A nanobody against a rhodanese-like protein

The target is a rhodanese-like domain-containing protein from Arcobacteraceae.

Target sequence: MKSLILTSIISFTLSTTLLATEIKRAPTPSKDTAKTTLGLYVKAKDAQDYLQKDKDAILIDVRTPSELMFIGMSKRVDFHIPFKILDSSIYSEKTKAYNMKKNKYFLKEILFELKKAKTNKNTPIFITCRSGSTRSAPVVNILAKEGFTNVWTITDGFQGSKQKDGKLKGQRVINGLQHSGYEWSTKLDKNKIWYKCKYKDLYSIKDKKECTK

Starting nanobody, numbered sequentially like the target: QVQLVESGGGSVQAGGSLRLSCAASGYTEIIFTLGWFRQAPGKEREGVAALSTVTGVTYYADSVKGRFTVSLDNAKNTVYLQMNSLKPEDTALYYCAADTNLGADKLRPSSYDYWGQGTQVTVSA

The two are predicted to dock like this:
């Protein structure tokens, strides 16, 4: 229903395409870690509304496998490539929790999936992490460096913001993909998720040996 | 594993055109970039043009911008180099190359791990 309104508005703002629908922009985030070189920001609800209409658009979840396992993943996700993975050997004094380390092969893995999906530089690509605060923006910047021009960070992420008042204060129950009215589940599609060594053919000979003999 | 076979070389007069082809086959690895290189006698191999197989973004040496066009036909697994307004300075052995390691500099020979045998282009004054 809202597509008629969005088509009219988007064509006058920044759309480089004359196609049917326009992506509704979100405000620029205040945190520097959430800002991107492309300046393309969208809220989870608006991203999902667009994804319903553009079957060629791509939604990528860059959270850890355990976040998918315990919190869930949007059913619309095309594929999952974690930007960071759990490092259960190291405690983080800063977060008072487990540390995370970079996925060494992140760039090769995500470019492989984007090529398999037959994307081009102008394909609308949406990147989600948990809250939009620290992981999705660097991923956008990495893809922009590779020549993608239409990559959006979802500013409220999968789980969204904490509620500020009331009996649910501190709980993430108000926005993000999880609360956008679109399907999500902890029942994960094995073809969409990342697991160790799924992409071993992209690895160095040394690292490939860790993927069993 | 990646095999590259160039064709389309030959002799032309200055101002003429040639179209080079490079058929890619035998790959079990993912090719991220396809490139064209050339080597004139007594000179180092240099990058001419390249194309990302993921984004379709193209890269050109300054000496060929506006004259050469790189393109990819996915159905035939073939990359092309259309060379227009040829100059005697373009005379060289032209190589097709594939990068499976995602090298940062798309026009640097060291970024590429598979090479064709080359095809000769000769431009007479």

All structures and effects on binding described here are computed estimates, plausible but not measured.

The first variant combines p.Thr55Asp and p.Thr100Leu. In the starting nanobody, which serves as the baseline, Thr55 of CDR2 rests against the target's Lys121, Gly147 and Phe148, while Thr100 of CDR3 grazes target Lys108. The variant's predicted engagement with the target fades sharply. No reliable binding arrangement emerges, and the baseline stays. A carboxylate may be costly to bury beside Phe148, but either substitution could be responsible.

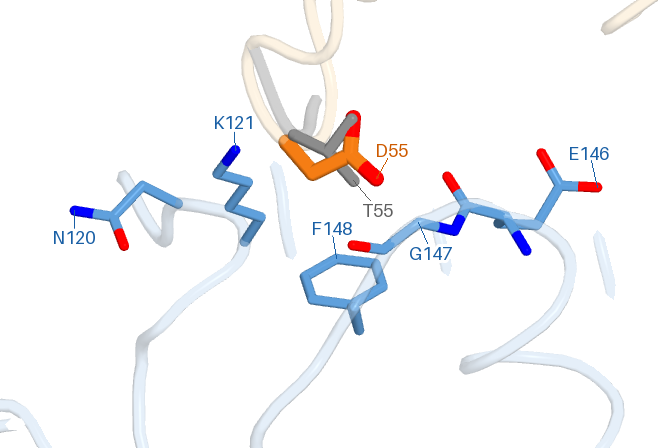
Binder p.Thr55Asp overlaid on the baseline pose near target Lys121, Gly147 and Phe148, with the old side chain gray, the new one orange and target residues blue. Only one of the repeated predictions is pictured each time, with dashes for its possible hydrogen bonds; the discussion ignores those that don't recur across predictions.

Next come p.Ile30Asp and p.Leu102Met. Ile30 of CDR1 contacts the target's Phe112 and Leu202, and Leu102 of CDR3 lies against its helical Leu107, Lys108 and Leu111. Under this pair, the interface is expected to become much weaker. The nanobody finds no clear placement. Charge beside nonpolar residues is a possible cause, as is exchanging branched leucine for flexible methionine.

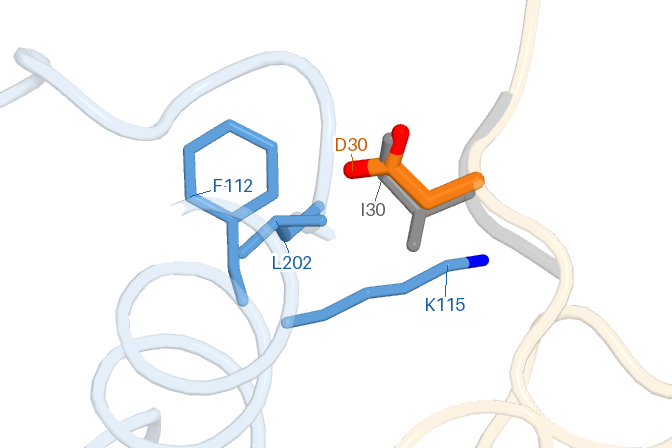
Binder p.Ile30Asp overlaid on the baseline pose near target Phe112 and Leu202.

The substitution p.Leu102Gly removes the side chain that meets that same stretch of target helix. If it is applied alone, predicted binding goes down steeply. The complex becomes uncertain, probably because glycine gives up nonpolar contact and loosens the loop with nothing to compensate.

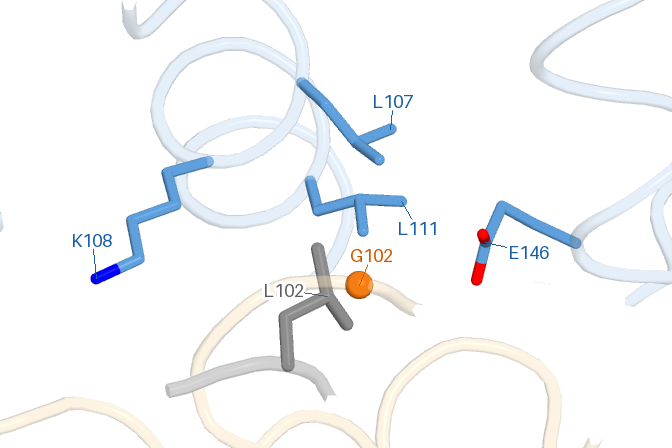
Binder p.Leu102Gly near target Leu107, Lys108 and Leu111.

The pair p.Thr55Trp and p.Thr100Trp puts large rings in place of the threonines beside the target's Gly147 and Lys108, respectively. This variant's engagement likely falls far below the baseline's. Neither ring has dependable contacts. Crowding is a reasonable explanation, although it cannot be assigned to one site.

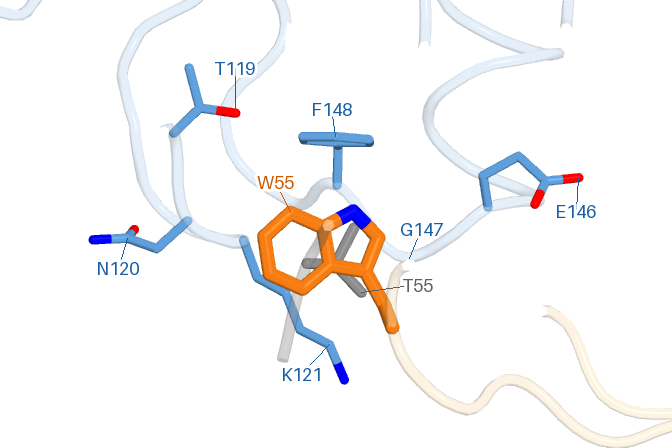
Binder p.Thr55Trp near target Lys121, Gly147 and Phe148.

Another variant joins p.Phe32Asp to p.Thr55Arg. Phe32 of CDR1 leans on the target's Lys108 and Leu111, and Thr55 on its loop residues. Under these substitutions, the modelled interface becomes far weaker. No convincing complex forms. Aspartate gives up a broad nonpolar face, while arginine brings length and positive charge close to target Lys121, and either could matter.

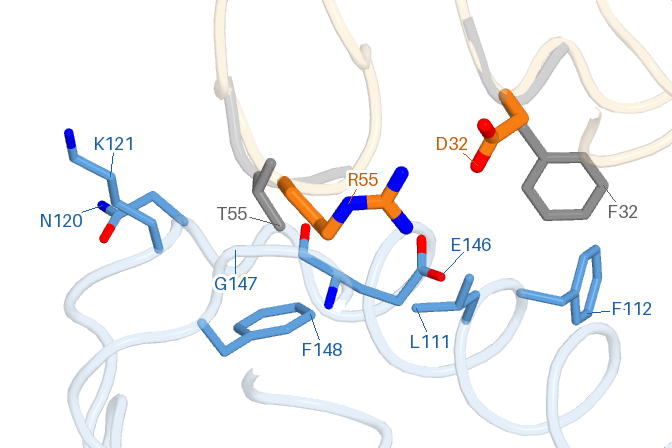
Binder p.Phe32Asp and p.Thr55Arg overlaid on the baseline pose near target Leu111, Phe112, Lys121 and Phe148.

With p.Tyr59His and p.Leu102Asp, the residues replaced are a CDR2 tyrosine that brushes target Glu146 and the leucine on the target helix. If both are applied, binding is predicted to drop greatly. The binding mode is unresolved. Placing a charge against the target's Leu107 and Leu111 seems the likelier cause, though histidine is not tested separately.

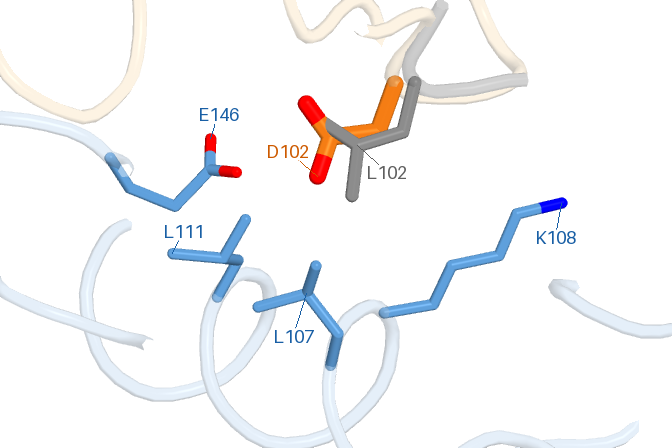
Binder p.Leu102Asp overlaid on the baseline pose near target Leu107, Lys108 and Leu111.

The next pair is p.Ile31His and p.Val54Pro. Ile31 hydrogen-bonds through its backbone to target Lys115, and Val54 sits among the target's Leu111, Lys115 and Phe148. The variant's computed engagement fades markedly. Its position on the target is ill defined. Proline may distort CDR2, or histidine may shift the CDR1 backbone that Lys115 recognizes.

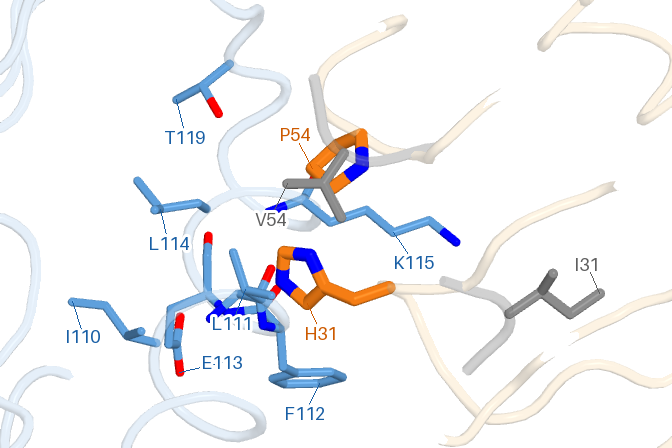
Binder p.Ile31His and p.Val54Pro overlaid on the baseline pose near target Leu111, Phe112 and Lys115.

The single substitution p.Ile30Ser shortens the side chain that contacts the target's Phe112 and Leu202. Under it, the interface is predicted to become stronger, and this variant becomes the baseline. Ser30 only skims Leu202, but its binder neighbours move in: Tyr27 meets target Asp201, the Thr28 backbone hydrogen-bonds to target Lys115, and Glu29 lies against target Phe112. In exchange, Val54 loses contact with target Lys115, and Val57 with target Gly147. A small, neutral residue apparently lets CDR1 settle so that more of the loop takes part.

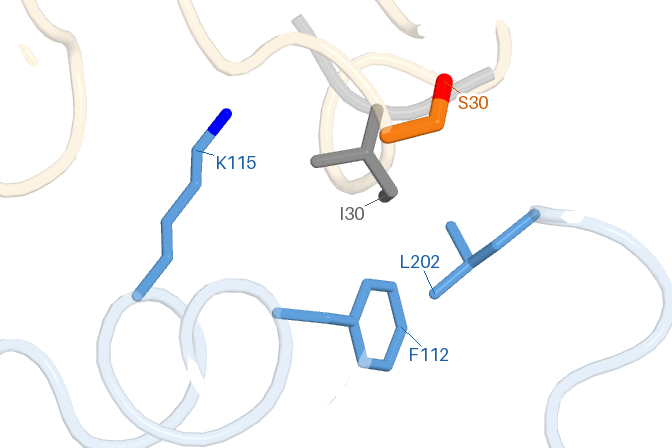
Binder p.Ile30Ser near target Phe112, Lys115 and Leu202.

On this baseline, p.Thr53Leu accompanies p.Leu102Tyr. Thr53 touches and hydrogen-bonds to target Lys115, while Leu102 still rests on the target helix. If these are applied, expected binding goes down substantially. No trustworthy arrangement appears, so Thr53 and Leu102 stay. Leucine lacks threonine's hydroxyl, and tyrosine may be too bulky against the helix, but the effects cannot be separated.

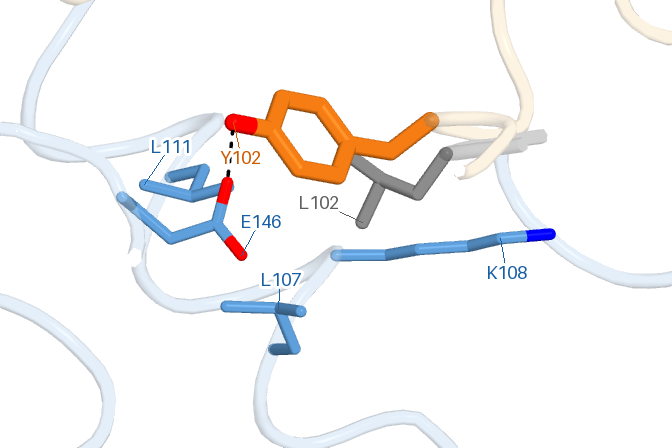
Binder p.Leu102Tyr near target Leu107, Lys108 and Leu111.

The substitution p.Leu102Gly returns, now alongside Ser30, again removing the side chain that covers the target's Leu107, Lys108 and Leu111. The variant's engagement likely fades severely. Its placement is once more uncertain, suggesting that the rearranged CDR1 cannot make up for this loss in CDR3.

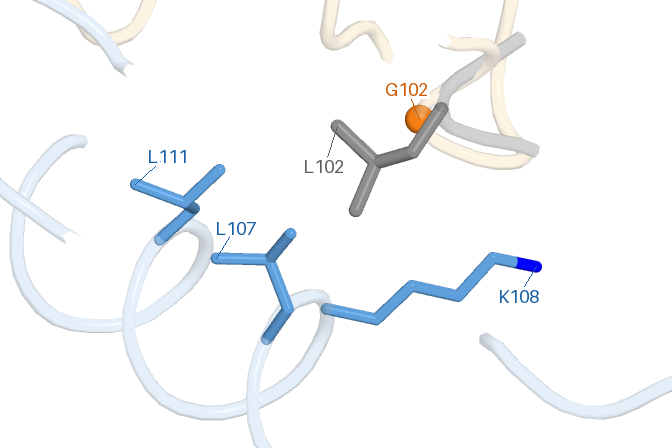
Binder p.Leu102Gly overlaid on the baseline pose near target Leu107, Lys108 and Leu111.

Together, p.Thr53Asp and p.Val54Asp replace the residues touching the target's Lys115 and Phe148, respectively. Under them, the computed interface becomes much weaker. No well-defined complex results. Although a lysine is nearby, adjacent carboxylates repel each other and may pay heavily for shedding water beside an aromatic ring.

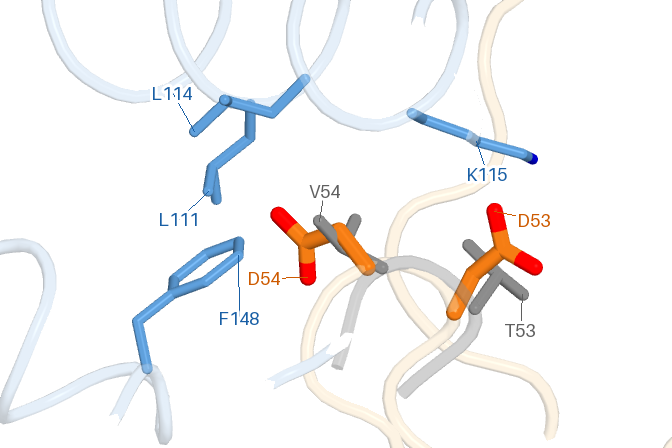
Binder p.Thr53Asp and p.Val54Asp overlaid on the baseline pose near target Leu111, Lys115 and Phe148.

With p.Val54Phe, the valine against target Phe148 grows while remaining nonpolar. If it is applied, predicted binding falls sharply. The nanobody has no clear seat on the target. Considered with the proline and aspartate variants, this suggests that the site requires valine's compact shape as well as its hydrophobicity.

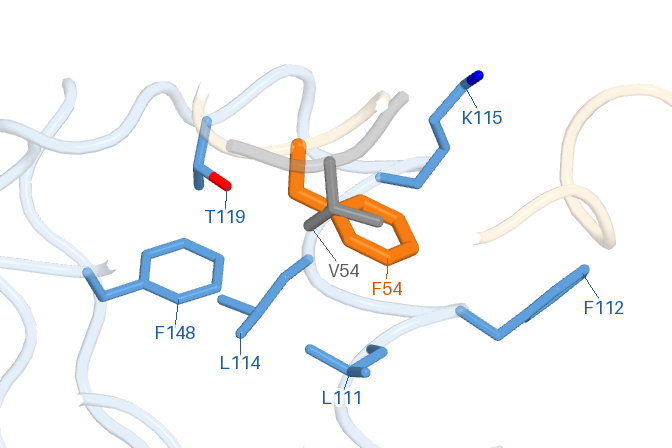
Binder p.Val54Phe near target Leu111, Leu114, Lys115 and Phe148.

The pair p.Tyr27Asn and p.Ile31Gly alters the ring lying on target Asp201 and the residue whose backbone bonds to target Lys115. This variant's modelled engagement fades greatly. Its contacts cannot be established. Asparagine offers less surface, and glycine may leave the backbone too mobile to hold its hydrogen bond.

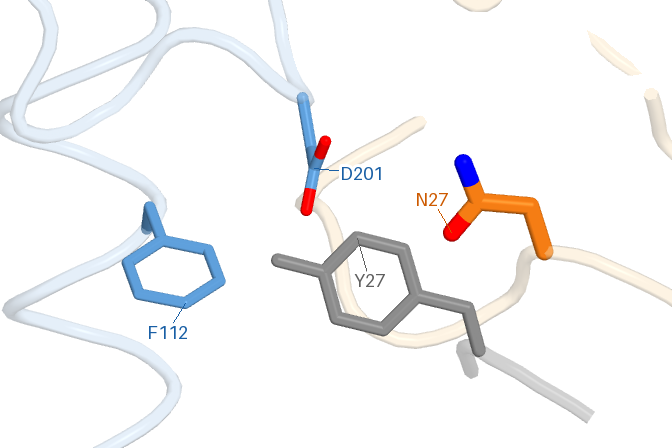
Binder p.Tyr27Asn near target Phe112 and Asp201.

The substitution p.Glu29Ser trims an acidic side chain that rests on target Phe112. Under it, the interface is expected to become neither stronger nor weaker, and the baseline keeps Glu29. Serine preserves the Phe112 contact, which implies that glutamate's length and charge contribute little here.

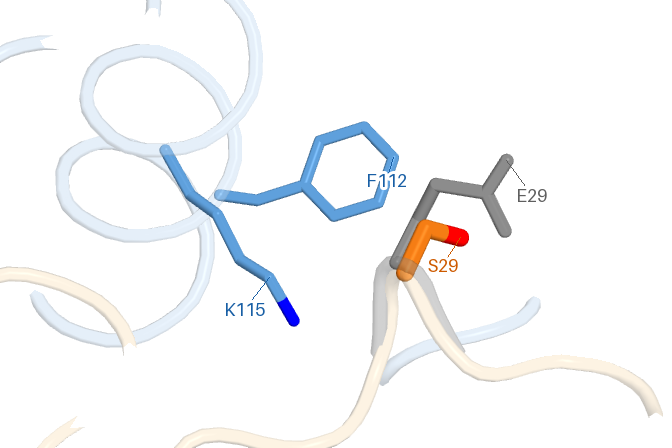
Binder p.Glu29Ser near target Phe112 and Lys115.

Next, p.Thr55Arg is made alone. In this baseline, Thr55 hydrogen-bonds to the backbone of target Glu146 and fits against the target's Gly147 and Phe148. If arginine is introduced, predicted binding goes far down. No credible arrangement remains. As the aspartate and tryptophan variants also suggest, this close approach to the target's backbone seems to suit a small, uncharged residue.

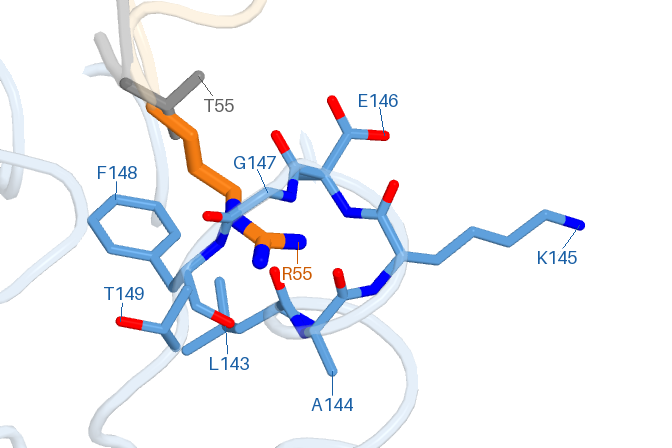
Binder p.Thr55Arg overlaid on the baseline pose near target Glu146, Gly147 and Phe148.

Combining p.Leu102Gly with p.Gly103Leu moves leucine one place along CDR3. Beforehand, Leu102 covers the target's Leu107, Lys108 and Leu111, while Gly103 makes no consistent contact. The variant's engagement likely intensifies greatly, and it becomes the baseline. Gly102 lightly touches the target's Leu107, Leu111 and Glu146, and the Leu103 backbone hydrogen-bonds to Glu146. In CDR2, Val54 gains contact with the target's Leu114 and Lys115, and Thr55 forms a backbone-to-backbone hydrogen bond with target Lys121. The hydrogen bonds from Thr53 to target Lys115 and from the Thr100 backbone to target Lys108 disappear. Because p.Leu102Gly alone fares poorly on the same background, Leu103 makes the difference, although it is never tested without Gly102. The pair probably reshapes CDR3 and lets CDR2 sit more closely.

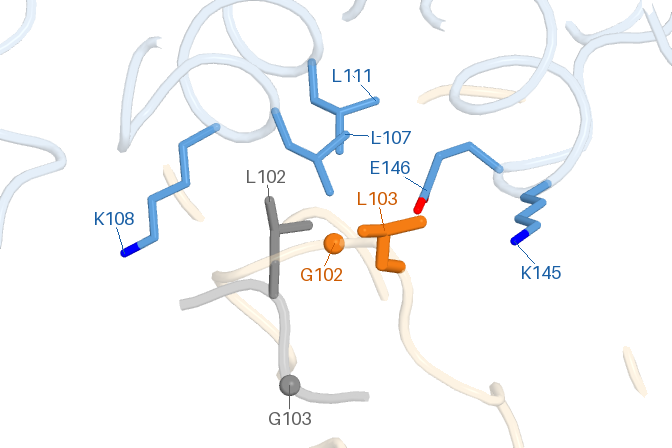
Binder p.Leu102Gly and p.Gly103Leu near target Leu107, Lys108, Leu111 and Glu146.

The best design overall carries p.Ile30Ser, p.Leu102Gly and p.Gly103Leu. It has a confidently modelled interface and is predicted to bind far better than the starting nanobody.

Final sequence: QVQLVESGGGSVQAGGSLRLSCAASGYTESIFTLGWFRQAPGKEREGVAALSTVTGVTYYADSVKGRFTVSLDNAKNTVYLQMNSLKPEDTALYYCAADTNGLADKLRPSSYDYWGQGTQVTVSA

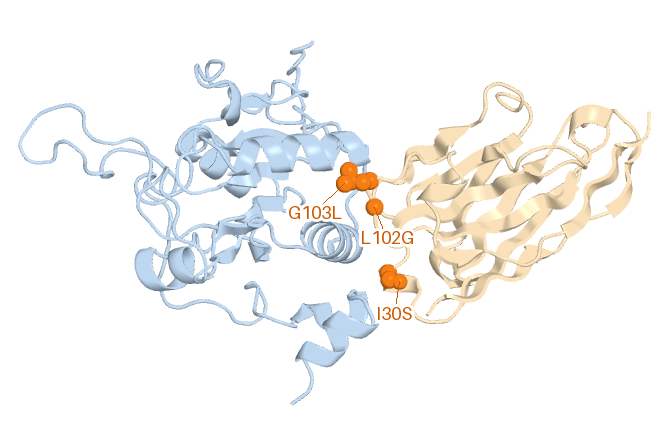
The final complex, with the target pale blue, the binder pale orange and side chains that differ from the start as orange spheres.

Against this target, the predictions favor closely fitted nonpolar contacts supported by backbone hydrogen bonds. In CDR1, they favor a small, neutral residue at 30 and retention of the aromatics: Tyr27 on the target's Asp201 and Leu202, and Phe32 on its Lys108, Leu111 and Phe112. The backbones of binder Thr28 and Ile31 hold target Lys115, while position 29 accepts glutamate or serine. In CDR2, they favor compact Val54 and Thr55 around target Phe148, with Thr55 and Val57 meeting target Lys121. In CDR3, they favor Gly102 together with Leu103, in a loop where Asn101 hydrogen-bonds to target Lys108 and binder Lys106 forms a salt bridge with target Glu146. They disfavor large side chains at 54 or 55 and removal of Leu102 on its own. Aspartate at the nonpolar contacts also looks best avoided despite the target's nearby lysines, although that evidence comes only from paired substitutions.